Q: An arginine sits on a strand of the target, a STAS/SEC14 domain-containing protein from Roseivirga. How does this 93-residue minibinder meet it?

Target: MNIEVDFEERLNIVSGRISGELTREIAKHYFTEVGEIAASQSCNRVLTDVRDADINVTQDDMRTLAKELVQIGLSSSYRRAIVLREDVSVYKEWENHCFTAGHKNLRLFVDCDVAKEWLSGH

Starting binder: SLRDLIFFYLPEDDEIDSEVFIEDLEELIEMFKEVIEELEGEERENFKDSLKELEEILEKVRAGDLSKVSEWKRDFGFNAQKILSYEKRKAAQ

Backbone model:
């Protein structure tokens, strides 16, 4: 299974991981699951680990999906961290599309511990 | 420390002290130059791309262009993490 979403009660974060092929449809399914768990836990802090994902999305996919995030269940006020391998420029493009769509609490990380510390309020 | 510098540039805000940012960019650029000398292959080329990006940001900020400062602060924070990650890997060897 290439999507895992959990709630880390100790840190009060929704923790997700995507491995293998990451298409627009897989991303949308992932965000739907994140939104459902975030709502059920009353949590607005999300970690997404894509270090083992093989992203396969277009610029149009990213632009459209970023505009759909609120409808899917991710408020623009959510604090979100993406943990990625170094120099995967597509995630910088995703960050920019999200910013354009009003999601300005999204940041990119290469270190999971730094990401979790930032989510906790740094 | 490098970690403190990373967290300094992660918050979203519209304000920046351009002289401080220039100094921090110059410091990060020098760190990249030092690390690149130790790297090989694809990782070396990836760090060279980051260096070029940081140098372009520095040039623009020095010229008084602050039009993308929010994006550039995020780029700073991400690239500084690449140095931190390298140093952690090196220390573990």
């Amino acid at each position: 299974m290439n999507i895992e979403v959990d709630f880390e009660e100790r840190l009060n974060i929704v923790s997700g991981r995507i491995s293998g092929e990451l298409t627009r449809e897989i991303a949308k399914h992932y965000f739907t699951e994140v939104g459902e768990i975030a709502a059920s836990q009353s949590c607005n802090r999300v970690l997404t680990d894509v270090r083992d994902a093989d992203i396969n999305v277009t610029q149009d996919d990213m632009r459209t999906l970023a505009k759909e995030l609120v409808q899917i269940g991710l408020s623009s006020s959510y604090r979100r961290a993406i943990v990625l391998r170094e120099d995967v420029s597509v995630y910088k493009e995703w960050e920019n599309h999200c910013f354009t769509a009003g999601h300005k609490n999204l940041r990119l990380f290469v270190d999971c511990d730094v990401a979790k510390e930032w989510l906790s309020g740094h | 420390s490098l970690r403190d510098l990373i967290f300094f540039y992660l918050p979203e805000d519209d304000e920046i002290d351009s002289e401080v940012f220039i100094e921090d960019l110059e410091e990060l650029i020098e760190m990249f130059k030092e690390v690149i000398e130790e790297l090989e292959g694809e990782e070396r080329e990836n760090f060279k791309d980051s260096l070029k990006e940081l140098e372009e940001i520095l040039e623009k900020v020095r010229a008084g262009d602050l039009s993308k400062v929010s994006e550039w602060k995020r780029d700073f924070g991400f690239n500084a993490q690449k140095i931190l990650s390298y140093e952690k890997r090196k220390a573990a060897q």

A: That is target Arg107. Binder helix 1 reaches it through Leu10, while helix 4 lies against the same strand and a nearby target helix. All structures and outcomes here are computed, not measured. Each design mutates the reference, the best binder so far, beginning with the starting sequence.

Q: What does Glu12→Ser do? This loop residue only grazes target Phe99, Lys104 and Arg107.

A: It is predicted to be harmless. Serine grazes the same residues, so the acid seems dispensable here. The reference stays.

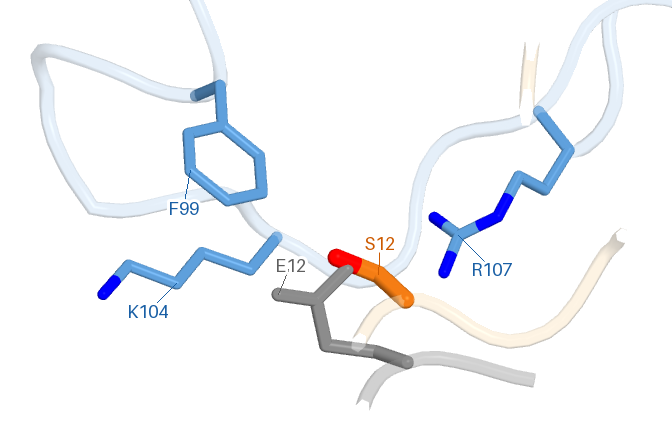
Glu12→Ser near Phe99, Lys104 and Arg107, with the old side chain gray, the new one orange and target residues blue. Here and below, any dashes link polar atoms that lie close in one sampled model; the text follows the consensus of the predictions, so the two can differ.

Q: And Gln81→Phe? In helix 4, Gln81 hydrogen-bonds to the backbone of target Leu108 and Val110 and rests on Phe109.

A: The modelled interaction gets much weaker, with no reliable pose, and the mutation is dropped. A phenyl ring cannot make those hydrogen bonds and may be too bulky.

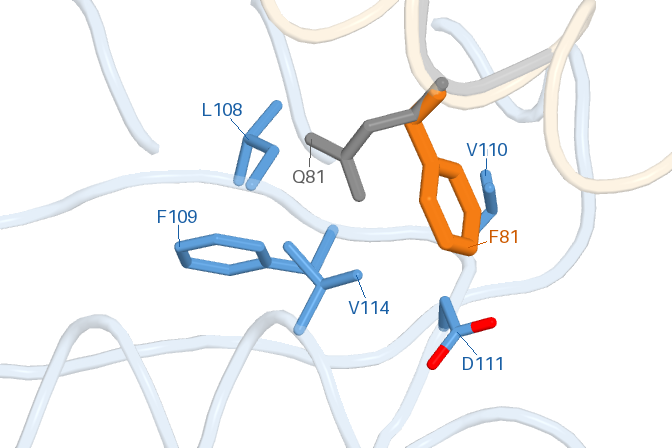
Gln81→Phe laid onto the reference pose, beside target Leu108, Phe109 and Val110.

Q: What about Asp4→Glu, Pro11→Gly and Glu53→Ser together? Asp4 has no lasting contact, Pro11 brushes target Arg107, and Glu53 forms a salt bridge with target Lys92.

A: They are predicted to destabilize the complex severely, leaving its arrangement uncertain, and are discarded. Losing the bridge could matter, but this design cannot separate the three.

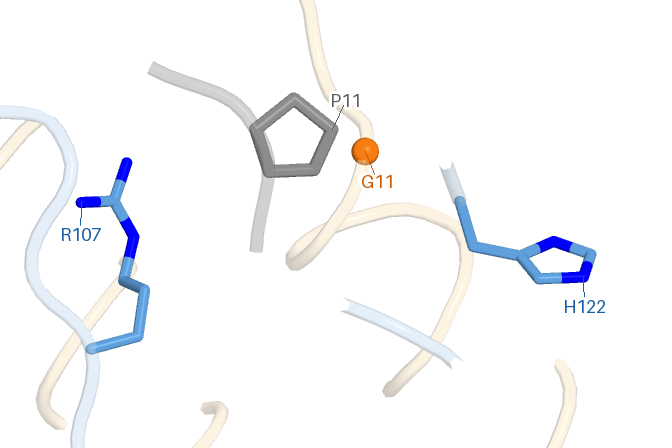
Pro11→Gly laid onto the reference pose, with target Arg107 and His122.

Q: How do Asn46→Lys, Arg74→Lys and Arg89→Glu fare? Asn46 skims target Asp87, and Arg89 has no steady partner. Arg74, in helix 4, packs against target Glu95, Phe99 and Arg107, forming a salt bridge with Glu95.

A: The set is predicted to be very harmful and is not kept. Lys46 settles against Asp87, and Glu89 remains unengaged. Lys74 keeps the packing but lacks the bridge, a plausible cause that is not isolated here.

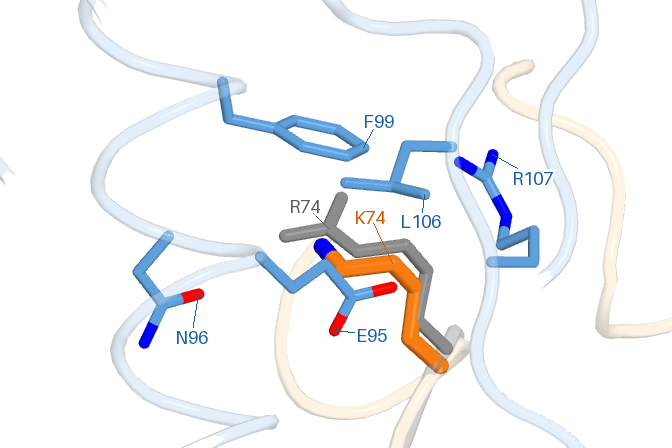
Arg74→Lys among target Glu95, Phe99 and Arg107.

Q: Suppose Asn46→Leu alone replaces that light contact between helix 3 and target Asp87?

A: The modelled interaction is about unchanged, as is the reference. Leucine packs against Asp87, but a hydrocarbon probably offers an acid little, and binder Glu42 now sits near that like charge.

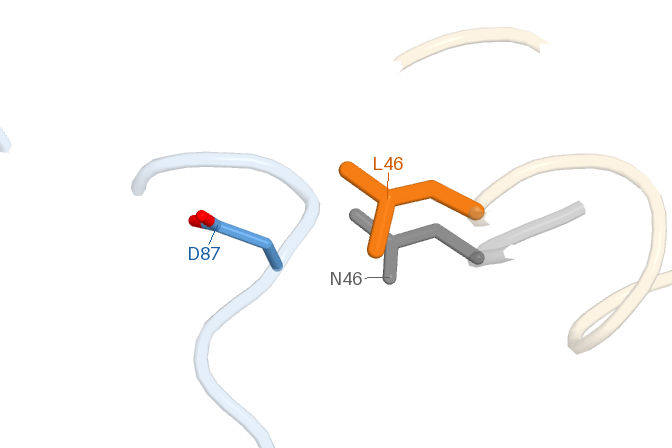
Asn46→Leu beside target Asp87.

Q: And Ser85→Ala, where helix 4 just reaches target Val110?

A: It is predicted to be harmless, without displacing the reference. Alanine touches just as lightly, suggesting the hydroxyl is unneeded. Hydrogen bonds appear from binder Pro11 to target Arg107 and binder Arg74 to target Asn96, without evident benefit.

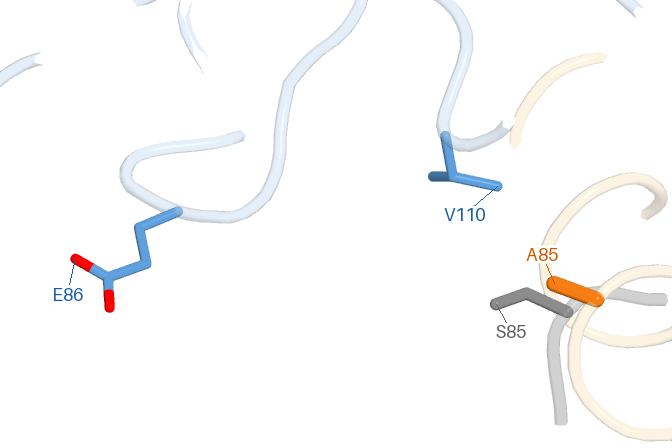
Ser85→Ala near target Glu86 and Val110.

Q: Arg74 pairs with target Glu95 and lies on Phe99, but also sits near positive Arg107. What does Arg74→Asp do?

A: The modelled interaction gets far weaker, so arginine stays. Aspartate forms a salt bridge with Arg107, but the Glu95 bridge and the packing vanish, the pose shifts, and binder Leu10 leaves target Phe109. One new charge pair apparently cannot replace that network.

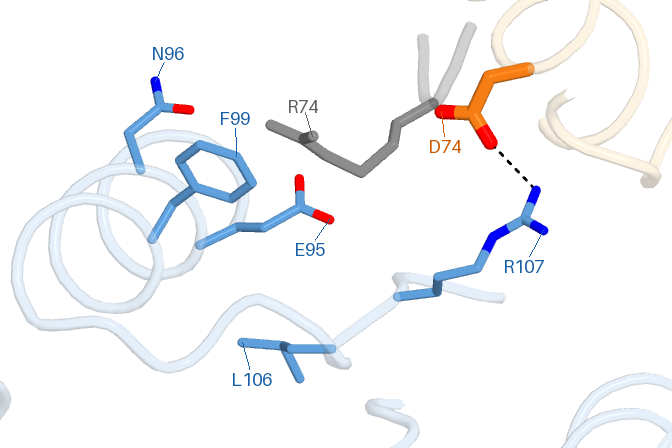
Arg74→Asp with target Glu95, Phe99 and Arg107.

Q: What of Asn46→Arg, Arg74→Val and Lys88→Leu? They replace the light touch on target Asp87, the contacts around Glu95, and Lys88's salt bridge to target Asp111.

A: They are predicted to destabilize the complex greatly and are set aside. No trustworthy pose emerges. Removing two salt-bridge partners may explain it, though no single mutation can be blamed.

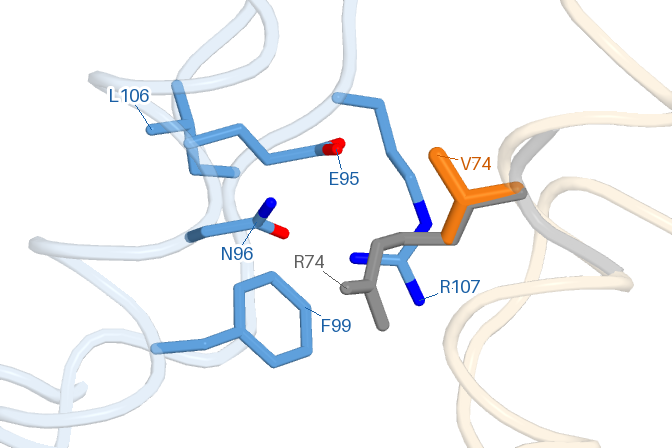
Arg74→Val laid onto the reference pose, near target Glu95, Phe99 and Arg107.

Q: Does Asn46→Ser, shortening the side chain that skims target Asp87, matter?

A: The prediction is neutral, and the reference holds. Serine has no steady contact, while binder Arg74 gains a hydrogen bond to target Asn96. Position 46 seems to contribute little.

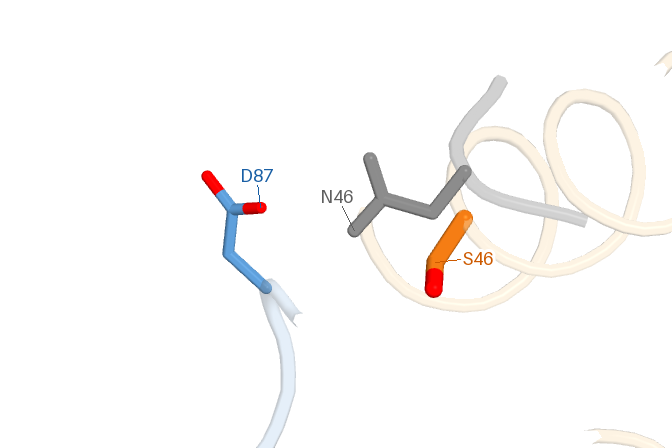
Asn46→Ser near target Asp87.

Q: What about Phe47→Arg? Phe47, in helix 3, makes no consistent target contact.

A: The modelled interaction gets stronger, and this becomes the reference. Arg47 forms a salt bridge with Glu86 in an acidic target loop. That likely outweighs binder Arg74's lost packing on target Glu95 and two new like-charge approaches, binder Glu42 to target Asp87 and binder Asp75 to Glu95.

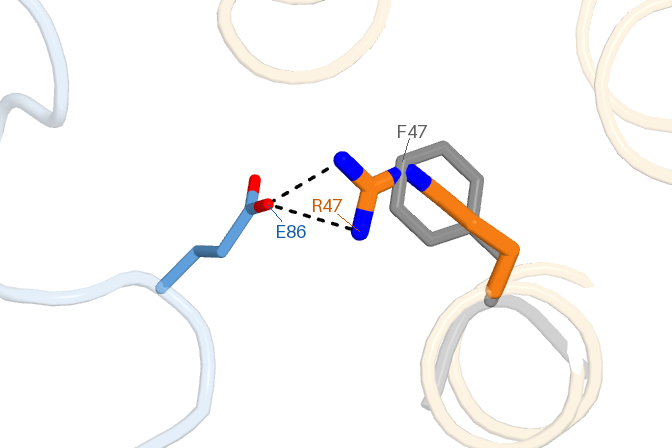
Phe47→Arg beside target Glu86.

Q: Phe7, in helix 1, nestles against target Val114, Glu117, Trp118 and His122. How does Phe7→Trp fare?

A: It is predicted to be harmful and is dropped. Tryptophan keeps Glu117 and His122 but loses Val114 and Trp118, perhaps because the larger ring cannot seat in that hydrophobic patch. A hydrogen bond from binder Arg74 to target Asn96 does not compensate.

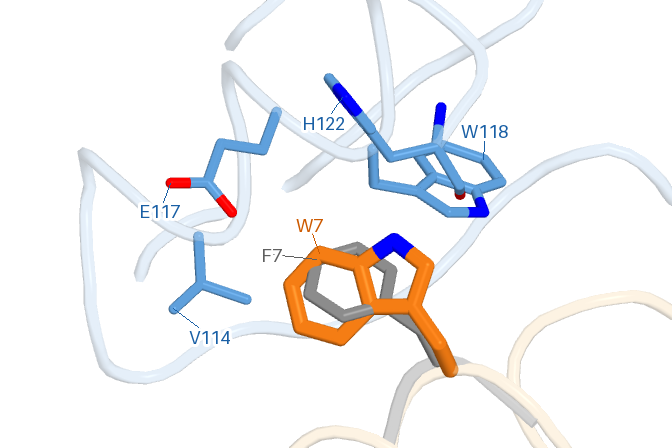
Phe7→Trp with target Val114, Glu117, Trp118 and His122.

Q: And Arg74→Ala? Arg74 now bridges to target Glu95 and packs against Phe99 and Arg107, close to the positive charges of Lys92 and Arg107.

A: The modelled interaction weakens, so Arg74 remains. Alanine retains only Phe99. Binder Ile6 and Pro11 gain contacts, but Leu10 loses its hydrogen bond to target Arg107 and its packing on Phe109, and Phe7 leaves target His122. The arginine may help position helix 1 too.

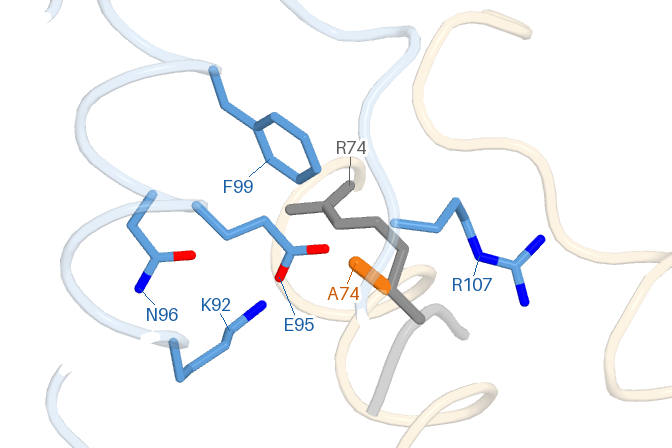
Arg74→Ala with target Lys92, Glu95, Phe99 and Arg107.

Q: In this reference, Glu12 forms a salt bridge with target Arg107. What does Glu12→Lys do?

A: It is predicted to destabilize the complex and is not adopted. Lysine only brushes target Lys104, Asn105 and Arg107. Since serine is tolerated in the starting binder, adding positive charge to a positive patch may matter more than losing the acid.

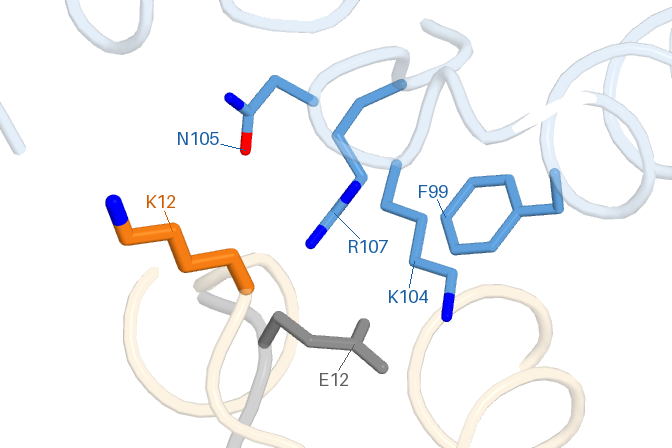
Glu12→Lys near target Lys104, Asn105 and Arg107.

Q: What about Pro11→Gly alone, replacing the loop proline that grazes target Arg107?

A: It is predicted to be helpful and joins Arg47 in the reference. Gly11 makes a backbone hydrogen bond to Arg107, perhaps allowed by a more flexible loop, although binder Glu12 loses its bridge and Leu10 its packing on target Trp118. The earlier triple containing Gly11 may therefore suffer from its other mutations.

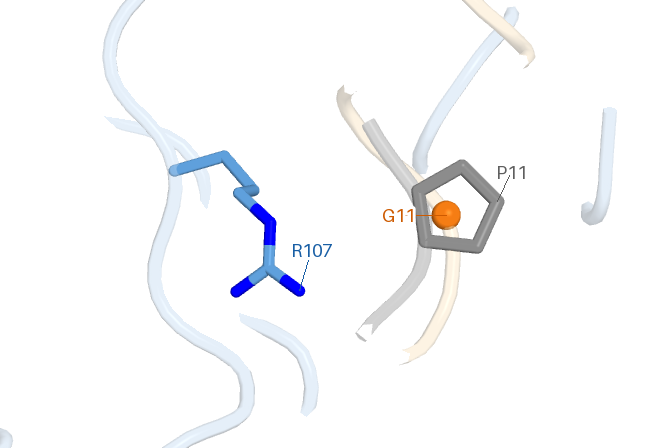
Pro11→Gly beside target Arg107.

Q: Consider Phe7→Val, Asn46→Leu and Lys88→Phe. The old residues cover the target's Val114 and Trp118 patch, skim Asp87 and bridge to Asp111, respectively.

A: The modelled interaction gets weaker, and none is retained. Leu46 packs against Asp87, while Val7 and Phe88 make no steady contacts. Leu46 alone is neutral earlier, so the lost packing, the lost bridge or both are the likelier causes.

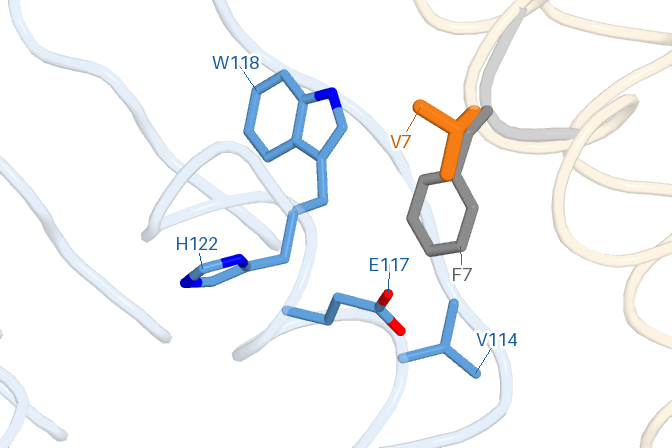
Phe7→Val with target Val114, Glu117, Trp118 and His122.

Q: And Phe7→Met, at that same patch of target Val114, Glu117, Trp118 and His122?

A: This is predicted to be harmless, and the reference keeps Phe7. Methionine holds all but His122. Together with the tryptophan result, that suggests reaching Val114 and Trp118 matters more than aromaticity.

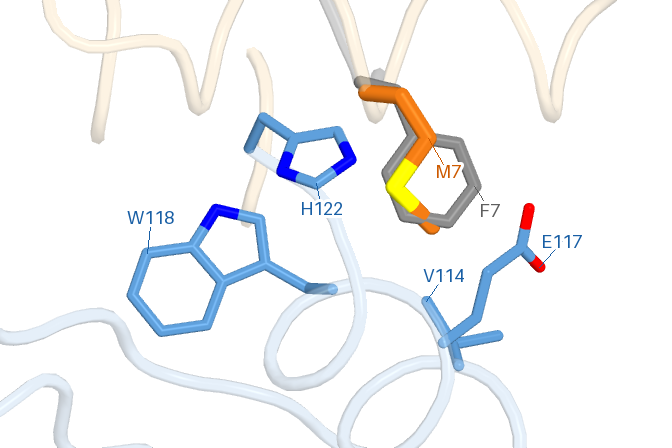
Phe7→Met with target Val114, Glu117, Trp118 and His122.

Q: What do Arg47→Lys, Phe78→Leu and Gln81→Asn do? Arg47 pairs with target Glu86, and Phe78 contacts target Leu84, Leu108, Phe109 and Val110. Gln81 rests on Phe109 and bonds to the backbone of Leu108 and Val110.

A: Together they are predicted to stabilize the complex and become the reference. Lys47 keeps the bridge and also packs against Glu86, while Leu78 retains Leu108 and Phe109. Asn81 bonds to the backbone of target Val110 and Asp111 and packs against Val110 and Val114. Binder Leu10 regains target Trp118, binder Lys82 meets Val110, and two like-charge approaches disappear. Smaller side chains may let helix 4 fit better, but the credit cannot be divided.

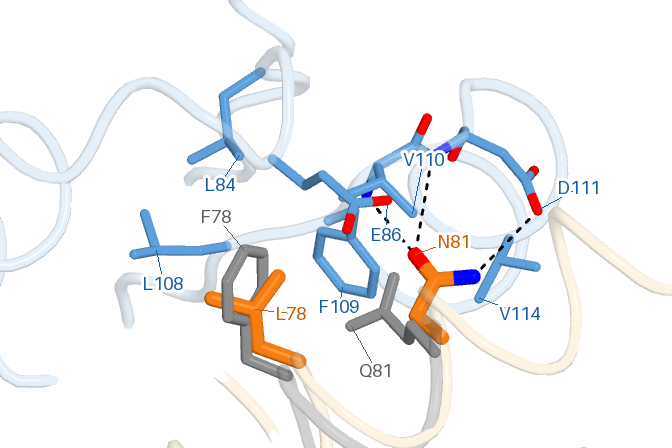
Gln81→Asn and Phe78→Leu with target Leu108, Phe109, Val110, Asp111 and Val114.

Q: Which design is best overall?

A: That one, carrying Pro11→Gly, Phe47→Lys, Phe78→Leu and Gln81→Asn. Its interface is confidently modelled, and its predicted interaction is far stronger than the starting binder's.

Final binder: SLRDLIFFYLGEDDEIDSEVFIEDLEELIEMFKEVIEELEGEERENKKDSLKELEEILEKVRAGDLSKVSEWKRDFGLNANKILSYEKRKAAQ

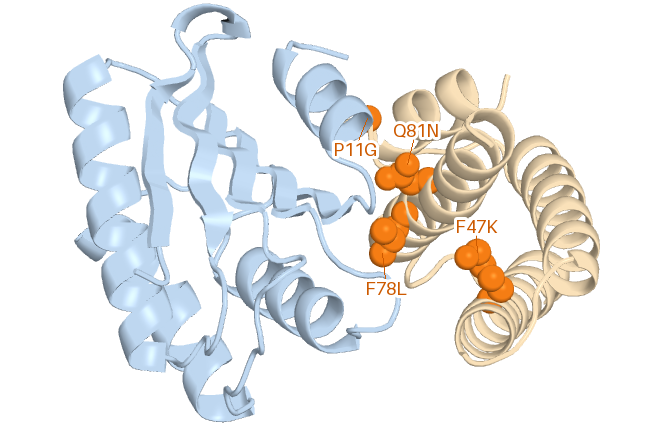
The final complex, with the target pale blue, the binder pale orange and side chains that differ from the start as orange spheres.

Q: What does this target want from a binder?

A: The predictions favor phenylalanine or methionine at binder position 7 against target Val114 and Trp118, with Leu10 and Gly11 making backbone hydrogen bonds to target Arg107. They favor arginine at 74 between target Glu95 and Phe99, and a positive side chain at 47 for target Glu86. Along the target strand, the best model has leucine at 78 and asparagine at 81, whose amide bonds to backbone. It also keeps salt bridges from binder Arg3, Asp75 and Lys88 to target Glu117, Lys92 and Asp111, though none is tested alone.

Positions 46 and 85 appear tolerant. The predictions argue against tryptophan at 7, lysine at 12, phenylalanine at 81, and a small or acidic replacement for Arg74.